Mutating a nanobody against a bacterial mRNA interferase

The target, an mRNA interferase: MVVKYTPKQKDIVYVDFNPTKGHEQKGYRPAVVISTDTFNKFTKMVIVCPITSNTKEFPTHYLLKETKQVTGSVLCEHIRSIDYEDRKVKFVEKMTDNDFSYVMSLLEACLSE

The starting nanobody: EVQLVESGGGLVQAGGSLGLSCSASGLVSKFNLMGWYRQAPGKQREFVARILSPRRAEYADTVKGRFTISRDNAKNTVYLQMNSLKPEDTAVYYCSSETPQGRIYWGQGTLVTVSS

Modelled complex:
């Protein structure tokens, strides 16, 4: 019997972003779960933004301020959906409300004038 | 480089209203967190309001329901409408612009005095 982790909103997770063609470097990369708990449970998918250690300035890259384990910037323009049941997804920590509020605001700014 | 210039400060009676504006020179991205802070004499600068998008404005508890922050990205301007002013709102009000990477730019401040 395997107890599956169901990702929840604001969770920072490691996700295996395997390339479709297999030519790119593989490995777990951190990401923040944007989608709601209800969405994640019913669809078996999560909407995430990747986190990169490359913290060069860019308008939609949010530098994490309050995380304890993961450092780097959330790439808000790289938002994507993934099927978490078919991928290795491991919980790391929950993003604080302060960091998450900024991320959500950047996402809204990407989608509205 | 971002430079911020506040205007609209002045003397107003308690219960009155006052609108502040902050003009940015240079490129102020719509992704910058724009805000207002205030500093009363002898006190630390405190958060008043911040906005990144129209649906995501945040306010200090002491000003909720009375103050409204808004921004006009086409004019590179952020506004603070202050209603139902109280003497304890007396302070120098500072405009701020924070990049998503945490760099903060400040204006010179504009004095708001609320008399009883």
């Amino acid at each position: 019997m395997v107890v599956k982790y169901t990702p929840k909103q604001k969770d920072i997770v490691y996700v295996d972003f395997n390339p479709t063609k297999g030519h790119e470097q593989k490995g777990y990369r951190p990401a923040v779960v944007i989608s709601t708990d209800t969405f994640n449970k019913f669809t078996k998918m999560v909407i995430v933004c990747p986190i990169t250690s490359n913290t060069k300035e860019f308008p939609t890259h949010y530098l994490l301020k309050e995380t304890k384990q993961v450092t780097g910037s959330v790439l808000c323009e790289h938002i994507r959906s993934i099927d978490y049941e078919d991928r290795k997804v491991k919980f790391v920590e929950k993003m604080t409300d302060n960091d998450f509020s900024y991320v959500m605001s950047l996402l809204e700014a990407c989608l509205s004038e | 480089e971002v430079q911020l210039v506040e205007s609209g400060g002045g003397l107003v009676q308690a219960g009155g209203s006052l609108g502040l504006s902050c003009s940015a020179s240079g490129l102020v991205s719509k992704f910058n967190l724009m805000g207002w802070y205030r500093q009363a004499p002898g006190k630390q600068r405190e958060f008043v309001a911040r906005i990144l998008s129209p649906r995501r404005a945040e306010y200090a508890d002491t000003v909720k329901g009375r103050f409204t922050i808004s921004r006009d990205n086409a004019k590179n301007t952020v506004y603070l409408q202050m209603n139902s002013l109280k003497p304890e709102d007396t302070a120098v009000y500072y405009c701020s612009s924070e990049t998503p990477q945490g760099r903060i730019y400040w204006g010179q401040g504009t004095l708001v005095t609320v008399s009883s």

The site comprised a target helix carrying Y102, L106, E108 and A109, the tail beyond it, and a loop and strand spanning E57 to L63. The binder's CDR1 and CDR2 lay against the helix, while CDR3 also reached along the loop and strand. Numbering is sequential along each chain and follows no antibody scheme. All structures and effects were computed, not measured by experiment.

The first trial, K30F, was predicted to bind more loosely than the starting design. The CDR1 lysine had rested on target A109 and hydrogen-bonded to the backbone of A109 and S112. Phenylalanine cannot make those bonds and only grazed A109, which probably explains the loss.

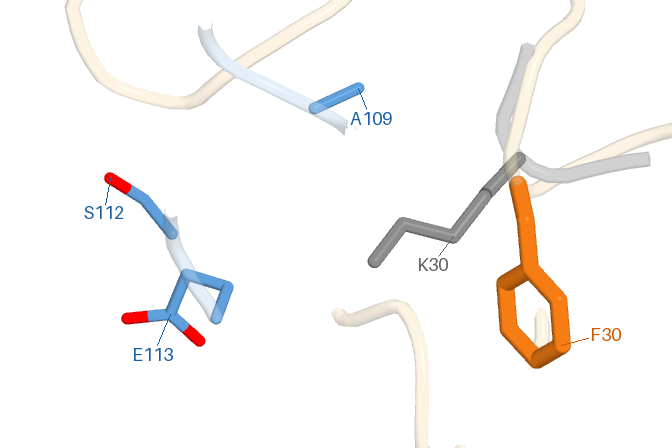
K30F is shown with the old side chain in gray, the new one in orange, and target A109, S112 and E113 in blue. Only one of the repeated predictions is pictured each time, with dashes for its possible hydrogen bonds; the text goes by what most predictions agree on, which may be fewer bonds.

For the G102L variant, predicted binding deteriorated. In CDR3, leucine lay against target K65, which glycine had only brushed, but binder L52 lost contact with target Y102. The loop may need glycine's flexibility more than extra packing.

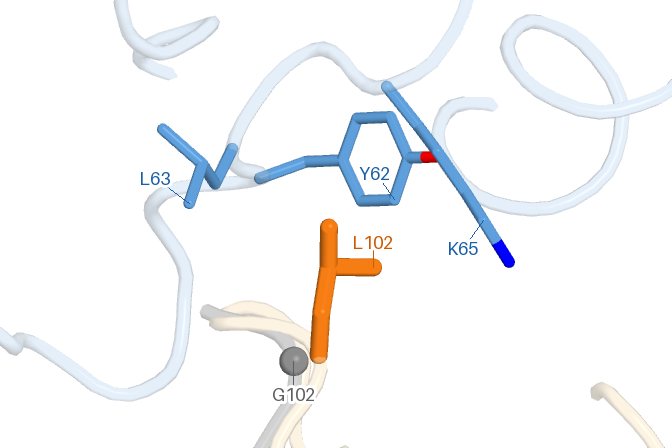
G102L is shown with target Y62, L63 and K65.

The computed outcome of P100H was a less stable complex. This CDR3 position kept its backbone hydrogen bond with target L63 and its contact with L106, but traded target Y102 for Y62. Contacts also shifted in CDR2, suggesting that proline's rigid ring helped seat the binder.

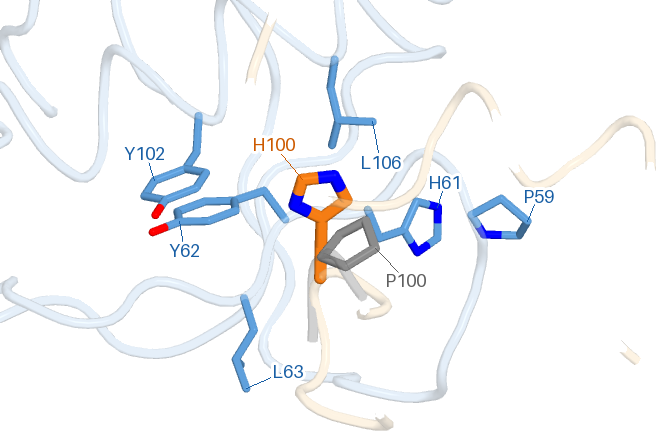
P100H is shown with target Y62, L63, Y102 and L106.

The L52S/P54H mutant looked like an improvement in the model. In CDR2, serine gave up leucine's packing against target Y102, S105 and L106. Histidine, replacing a proline with no lasting contact, lay against target E108, A109 and S112 and hydrogen-bonded to the backbone of S112 and E113. That hold on the tail may have outweighed the lost packing, although neither mutation was tested alone. Both were carried forward.

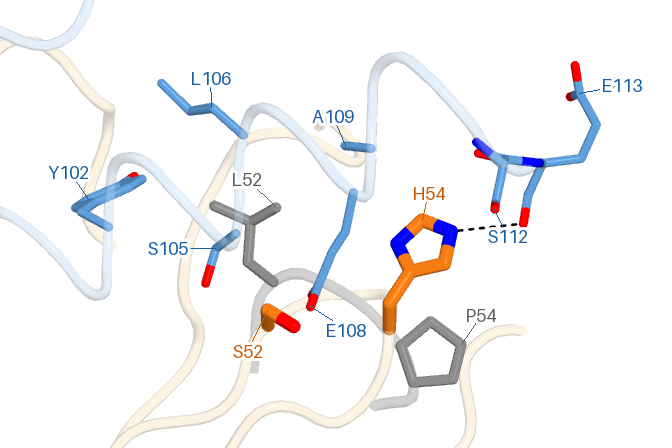
L52S/P54H is shown with target Y102, S105, L106, E108, A109, S112 and E113.

H54T/Q101F was predicted to bind far more loosely than the best design so far. It removed both the new histidine and a CDR3 glutamine that had hydrogen-bonded to the backbone of target F58 and H61. The binder could no longer be placed reliably, and either mutation could have been responsible.

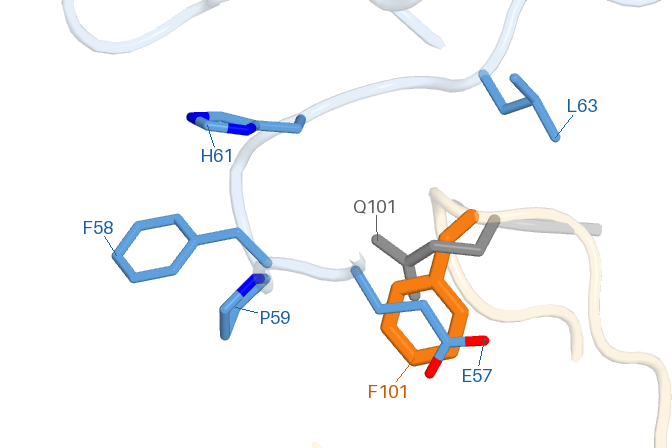
Q101F is shown with target E57, F58, P59 and H61.

For the R56H variant, modelled binding deteriorated sharply. The CDR2 arginine's salt bridge to target E108 became a hydrogen bond and packing contact, while binder R50 lost its bond to the backbone of target N98. Shorter and mostly uncharged, histidine was probably a poor partner for the glutamate.

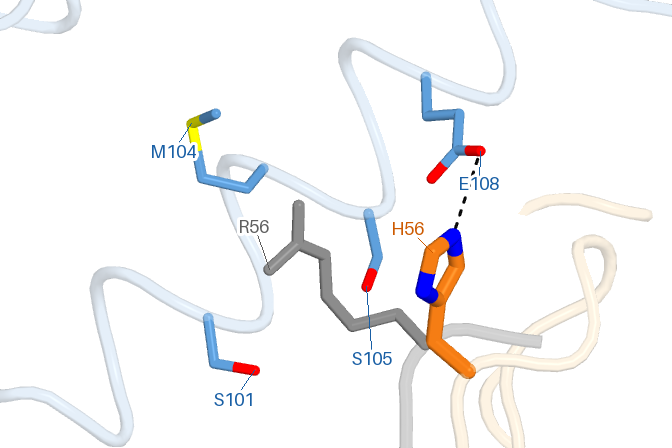
R56H is shown with target M104, S105 and E108.

F31E greatly destabilized the predicted complex. The CDR1 phenylalanine had nestled among target P59, T60, L106 and A109. No dependable structure emerged for the mutant, but burying a charge in that largely nonpolar patch would probably be costly.

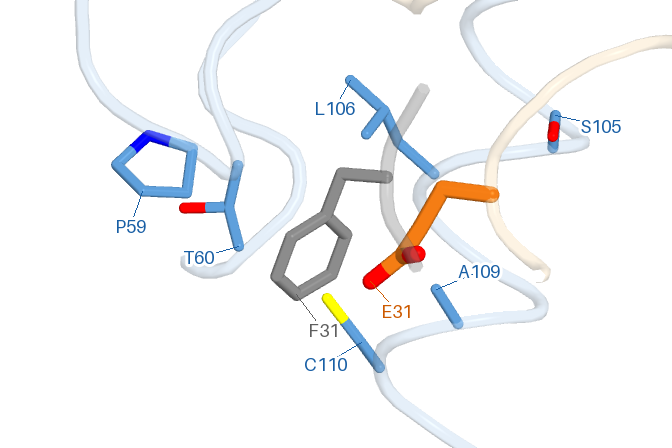
F31E is shown with target P59, T60, L106 and A109.

The E58D mutant looked like a step forward in the prediction and was kept. In CDR2, glutamate had both pressed against target S101 and hydrogen-bonded to it, whereas aspartate retained just the bond. The shorter side chain may sacrifice less freedom on binding, though the contacts alone did not explain the gain.

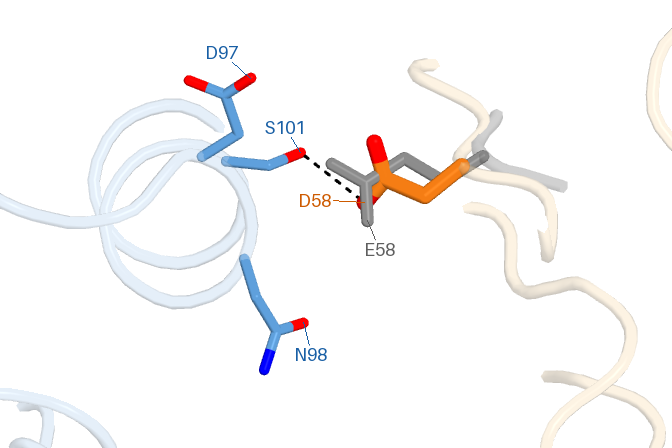
E58D is shown with target D97, N98 and S101.

L33P/H54P was expected to bind much more weakly than the best design so far. Proline at CDR1 position 33 still touched target Y102, but proline at 54 gave up histidine's bonds to the target's tail. Binder F31 and R50 also lost hydrogen bonds. Releasing the tail and distorting CDR1 could both have contributed.

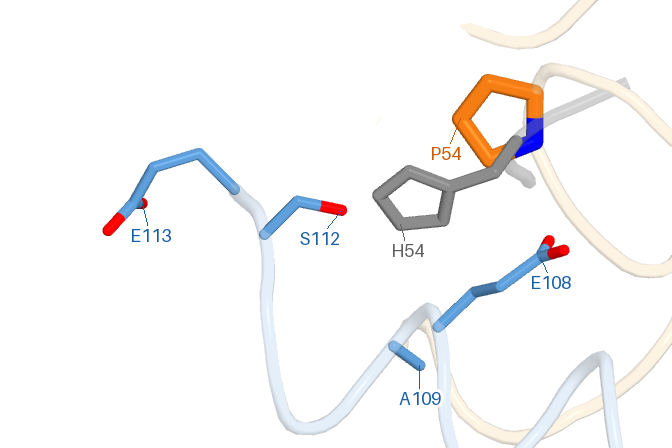
H54P is shown with target E108, A109, S112 and E113.

For the Q101W variant, predicted binding fell steeply. Glutamine had leaned on target E57 while bonding to the backbone of F58 and H61, and the mutant yielded no trustworthy arrangement. As perhaps with phenylalanine earlier, a bulky ring seemed unable to replace a slim amide that both donates and accepts hydrogen bonds.

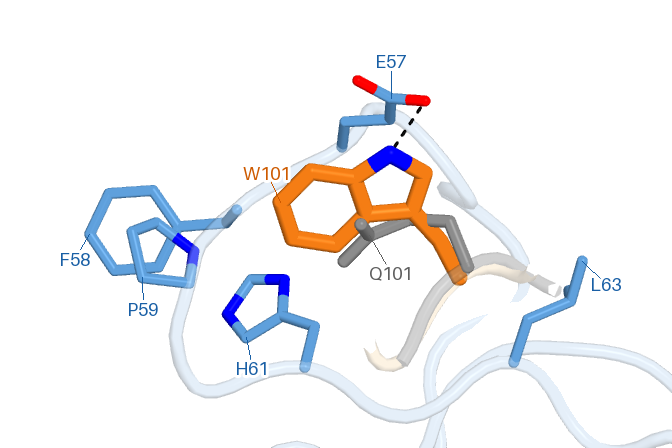
Q101W is shown with target E57, F58, P59 and H61.

The modelled outcome of P100L was a far less stable complex. Proline had sat against target Y102 and L106, but leucine's placement was too uncertain to interpret. Since histidine also fared worse, proline's shape and backbone restraint probably mattered more than hydrophobicity alone.

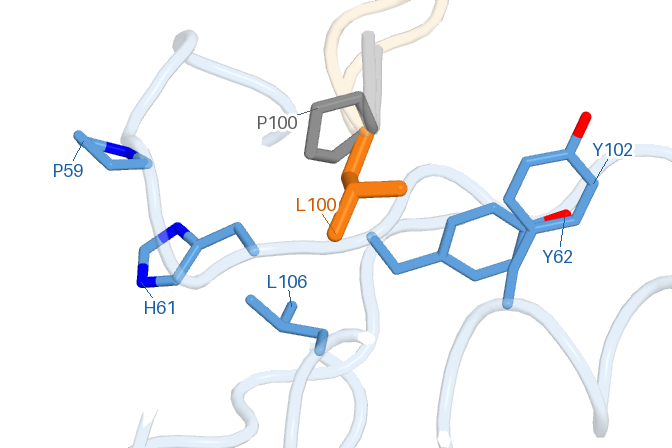
P100L is shown with target Y62, Y102 and L106.

The N32Y/G102R mutant looked like a step backward in the model. In CDR1, tyrosine lost asparagine's faint touch on target Y102. Arginine reached target Y62, K65 and Y102, hydrogen-bonding to the last, but the backbones of binder F31 and E98 lost their bonds to that tyrosine. The new contacts may have displaced better ones, though the mutations' effects could not be separated.

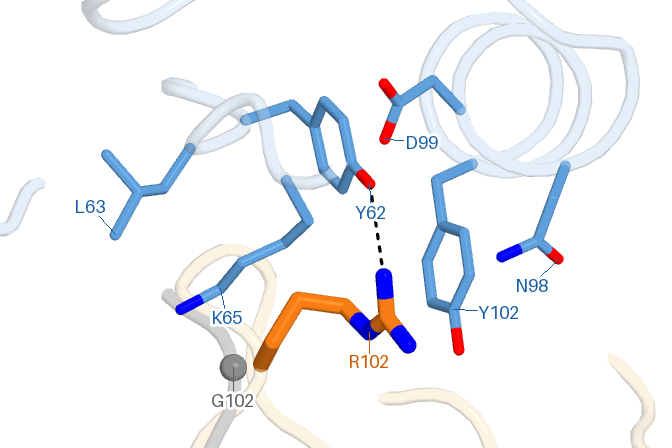
G102R is shown with target Y62, K65 and Y102.

E98L was predicted to bind far more loosely than the best design so far. The CDR3 glutamate had lain against target Y102 and bonded to it through its own backbone. The mutant could not be positioned with confidence. Leucine has the same backbone groups, so the side chain's charge or its influence on loop shape probably mattered.

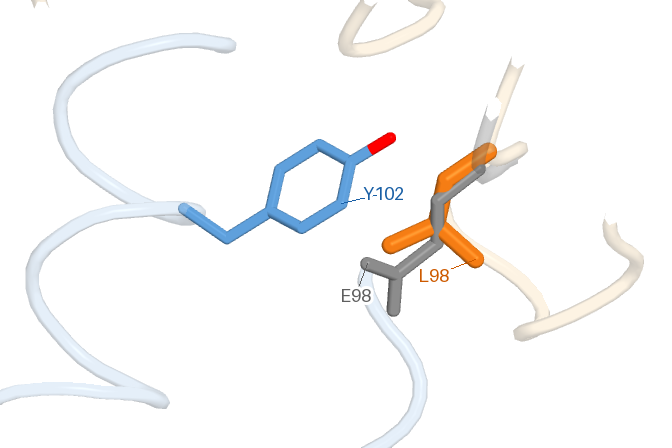
E98L is shown with target Y102.

For the S53I variant, computed binding improved, and the mutation was carried forward. The CDR2 serine had only skimmed target A109, and isoleucine made no consistent contact with the target, so the contacts left this gain unexplained.

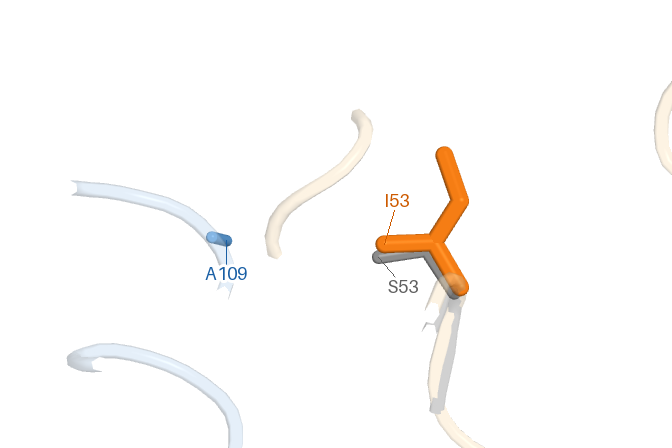
S53I is shown with target A109.

R50K destabilized the modelled complex. The CDR2 arginine had hydrogen-bonded to the backbone of target N98, whereas lysine bonded to its side chain. With the charge unchanged, arginine's reach and bonding geometry were the likely difference.

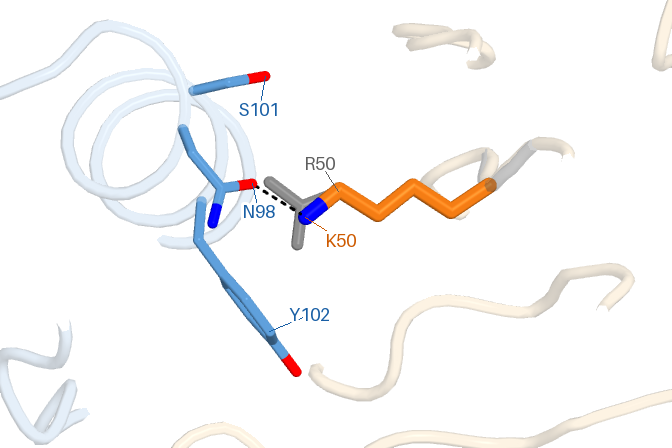
R50K is shown with target N98, S101 and Y102.

The S52T mutant looked like a large step backward in the prediction. Serine's light touch on target S105 and E108 disappeared, as did binder R50's bond to target N98, binder D58's bond to target S101, and binder R56's contact with target M104. Threonine's branch close to the backbone may have shifted CDR2.

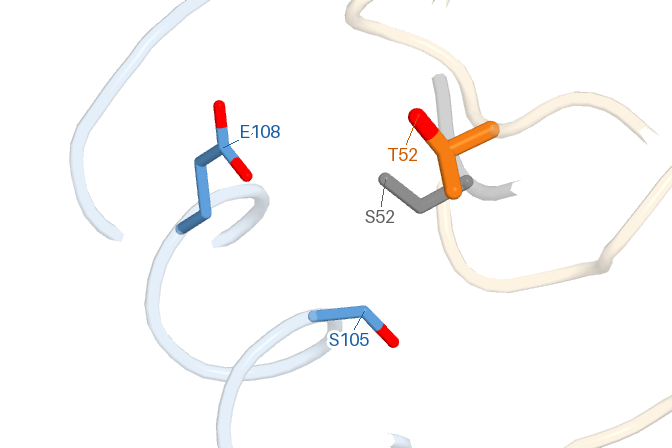
S52T is shown with target S105 and E108.

The best design overall carried L52S/S53I/P54H/E58D and was predicted to bind far better than the start, with a confidently modelled interface.

Its sequence: EVQLVESGGGLVQAGGSLGLSCSASGLVSKFNLMGWYRQAPGKQREFVARISIHRRADYADTVKGRFTISRDNAKNTVYLQMNSLKPEDTAVYYCSSETPQGRIYWGQGTLVTVSS

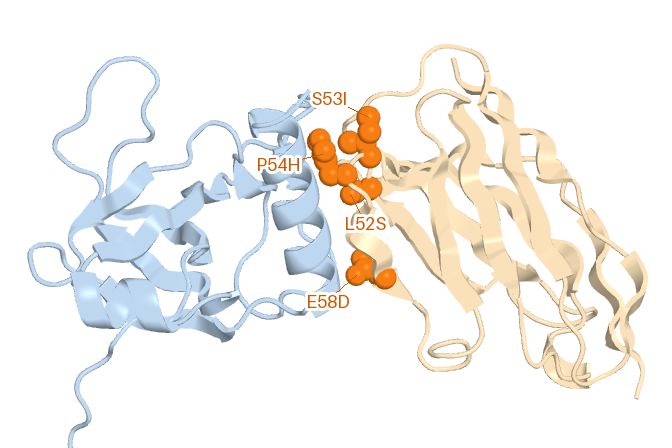
The final complex is shown with the target in pale blue, the binder in pale orange, and side chains that differ from the start as orange spheres.

Against this target, the predictions favored a binder with aromatic F31 on the nonpolar patch, and with rigid P100 and acidic E98 beside target Y102. Around that core they favored side chains able to hydrogen-bond to the target's backbone: lysine at binder position 30, arginine at 50, glutamine at 101 and probably histidine at 54, which was only ever changed alongside another residue. Along the helix they preferred binder R56 for its salt bridge to target E108, and the short acid D58 opposite target S101. Serine did better than threonine at binder position 52, and isoleucine better than serine at 53, despite little direct contact.

The predictions disfavored a negative charge in the nonpolar patch, aromatic rings in place of binder K30 or Q101, replacements for binder P100, and bulk at binder G102. Added contacts did not reliably help, and even conservative swaps were costly when established hydrogen bonds were lost.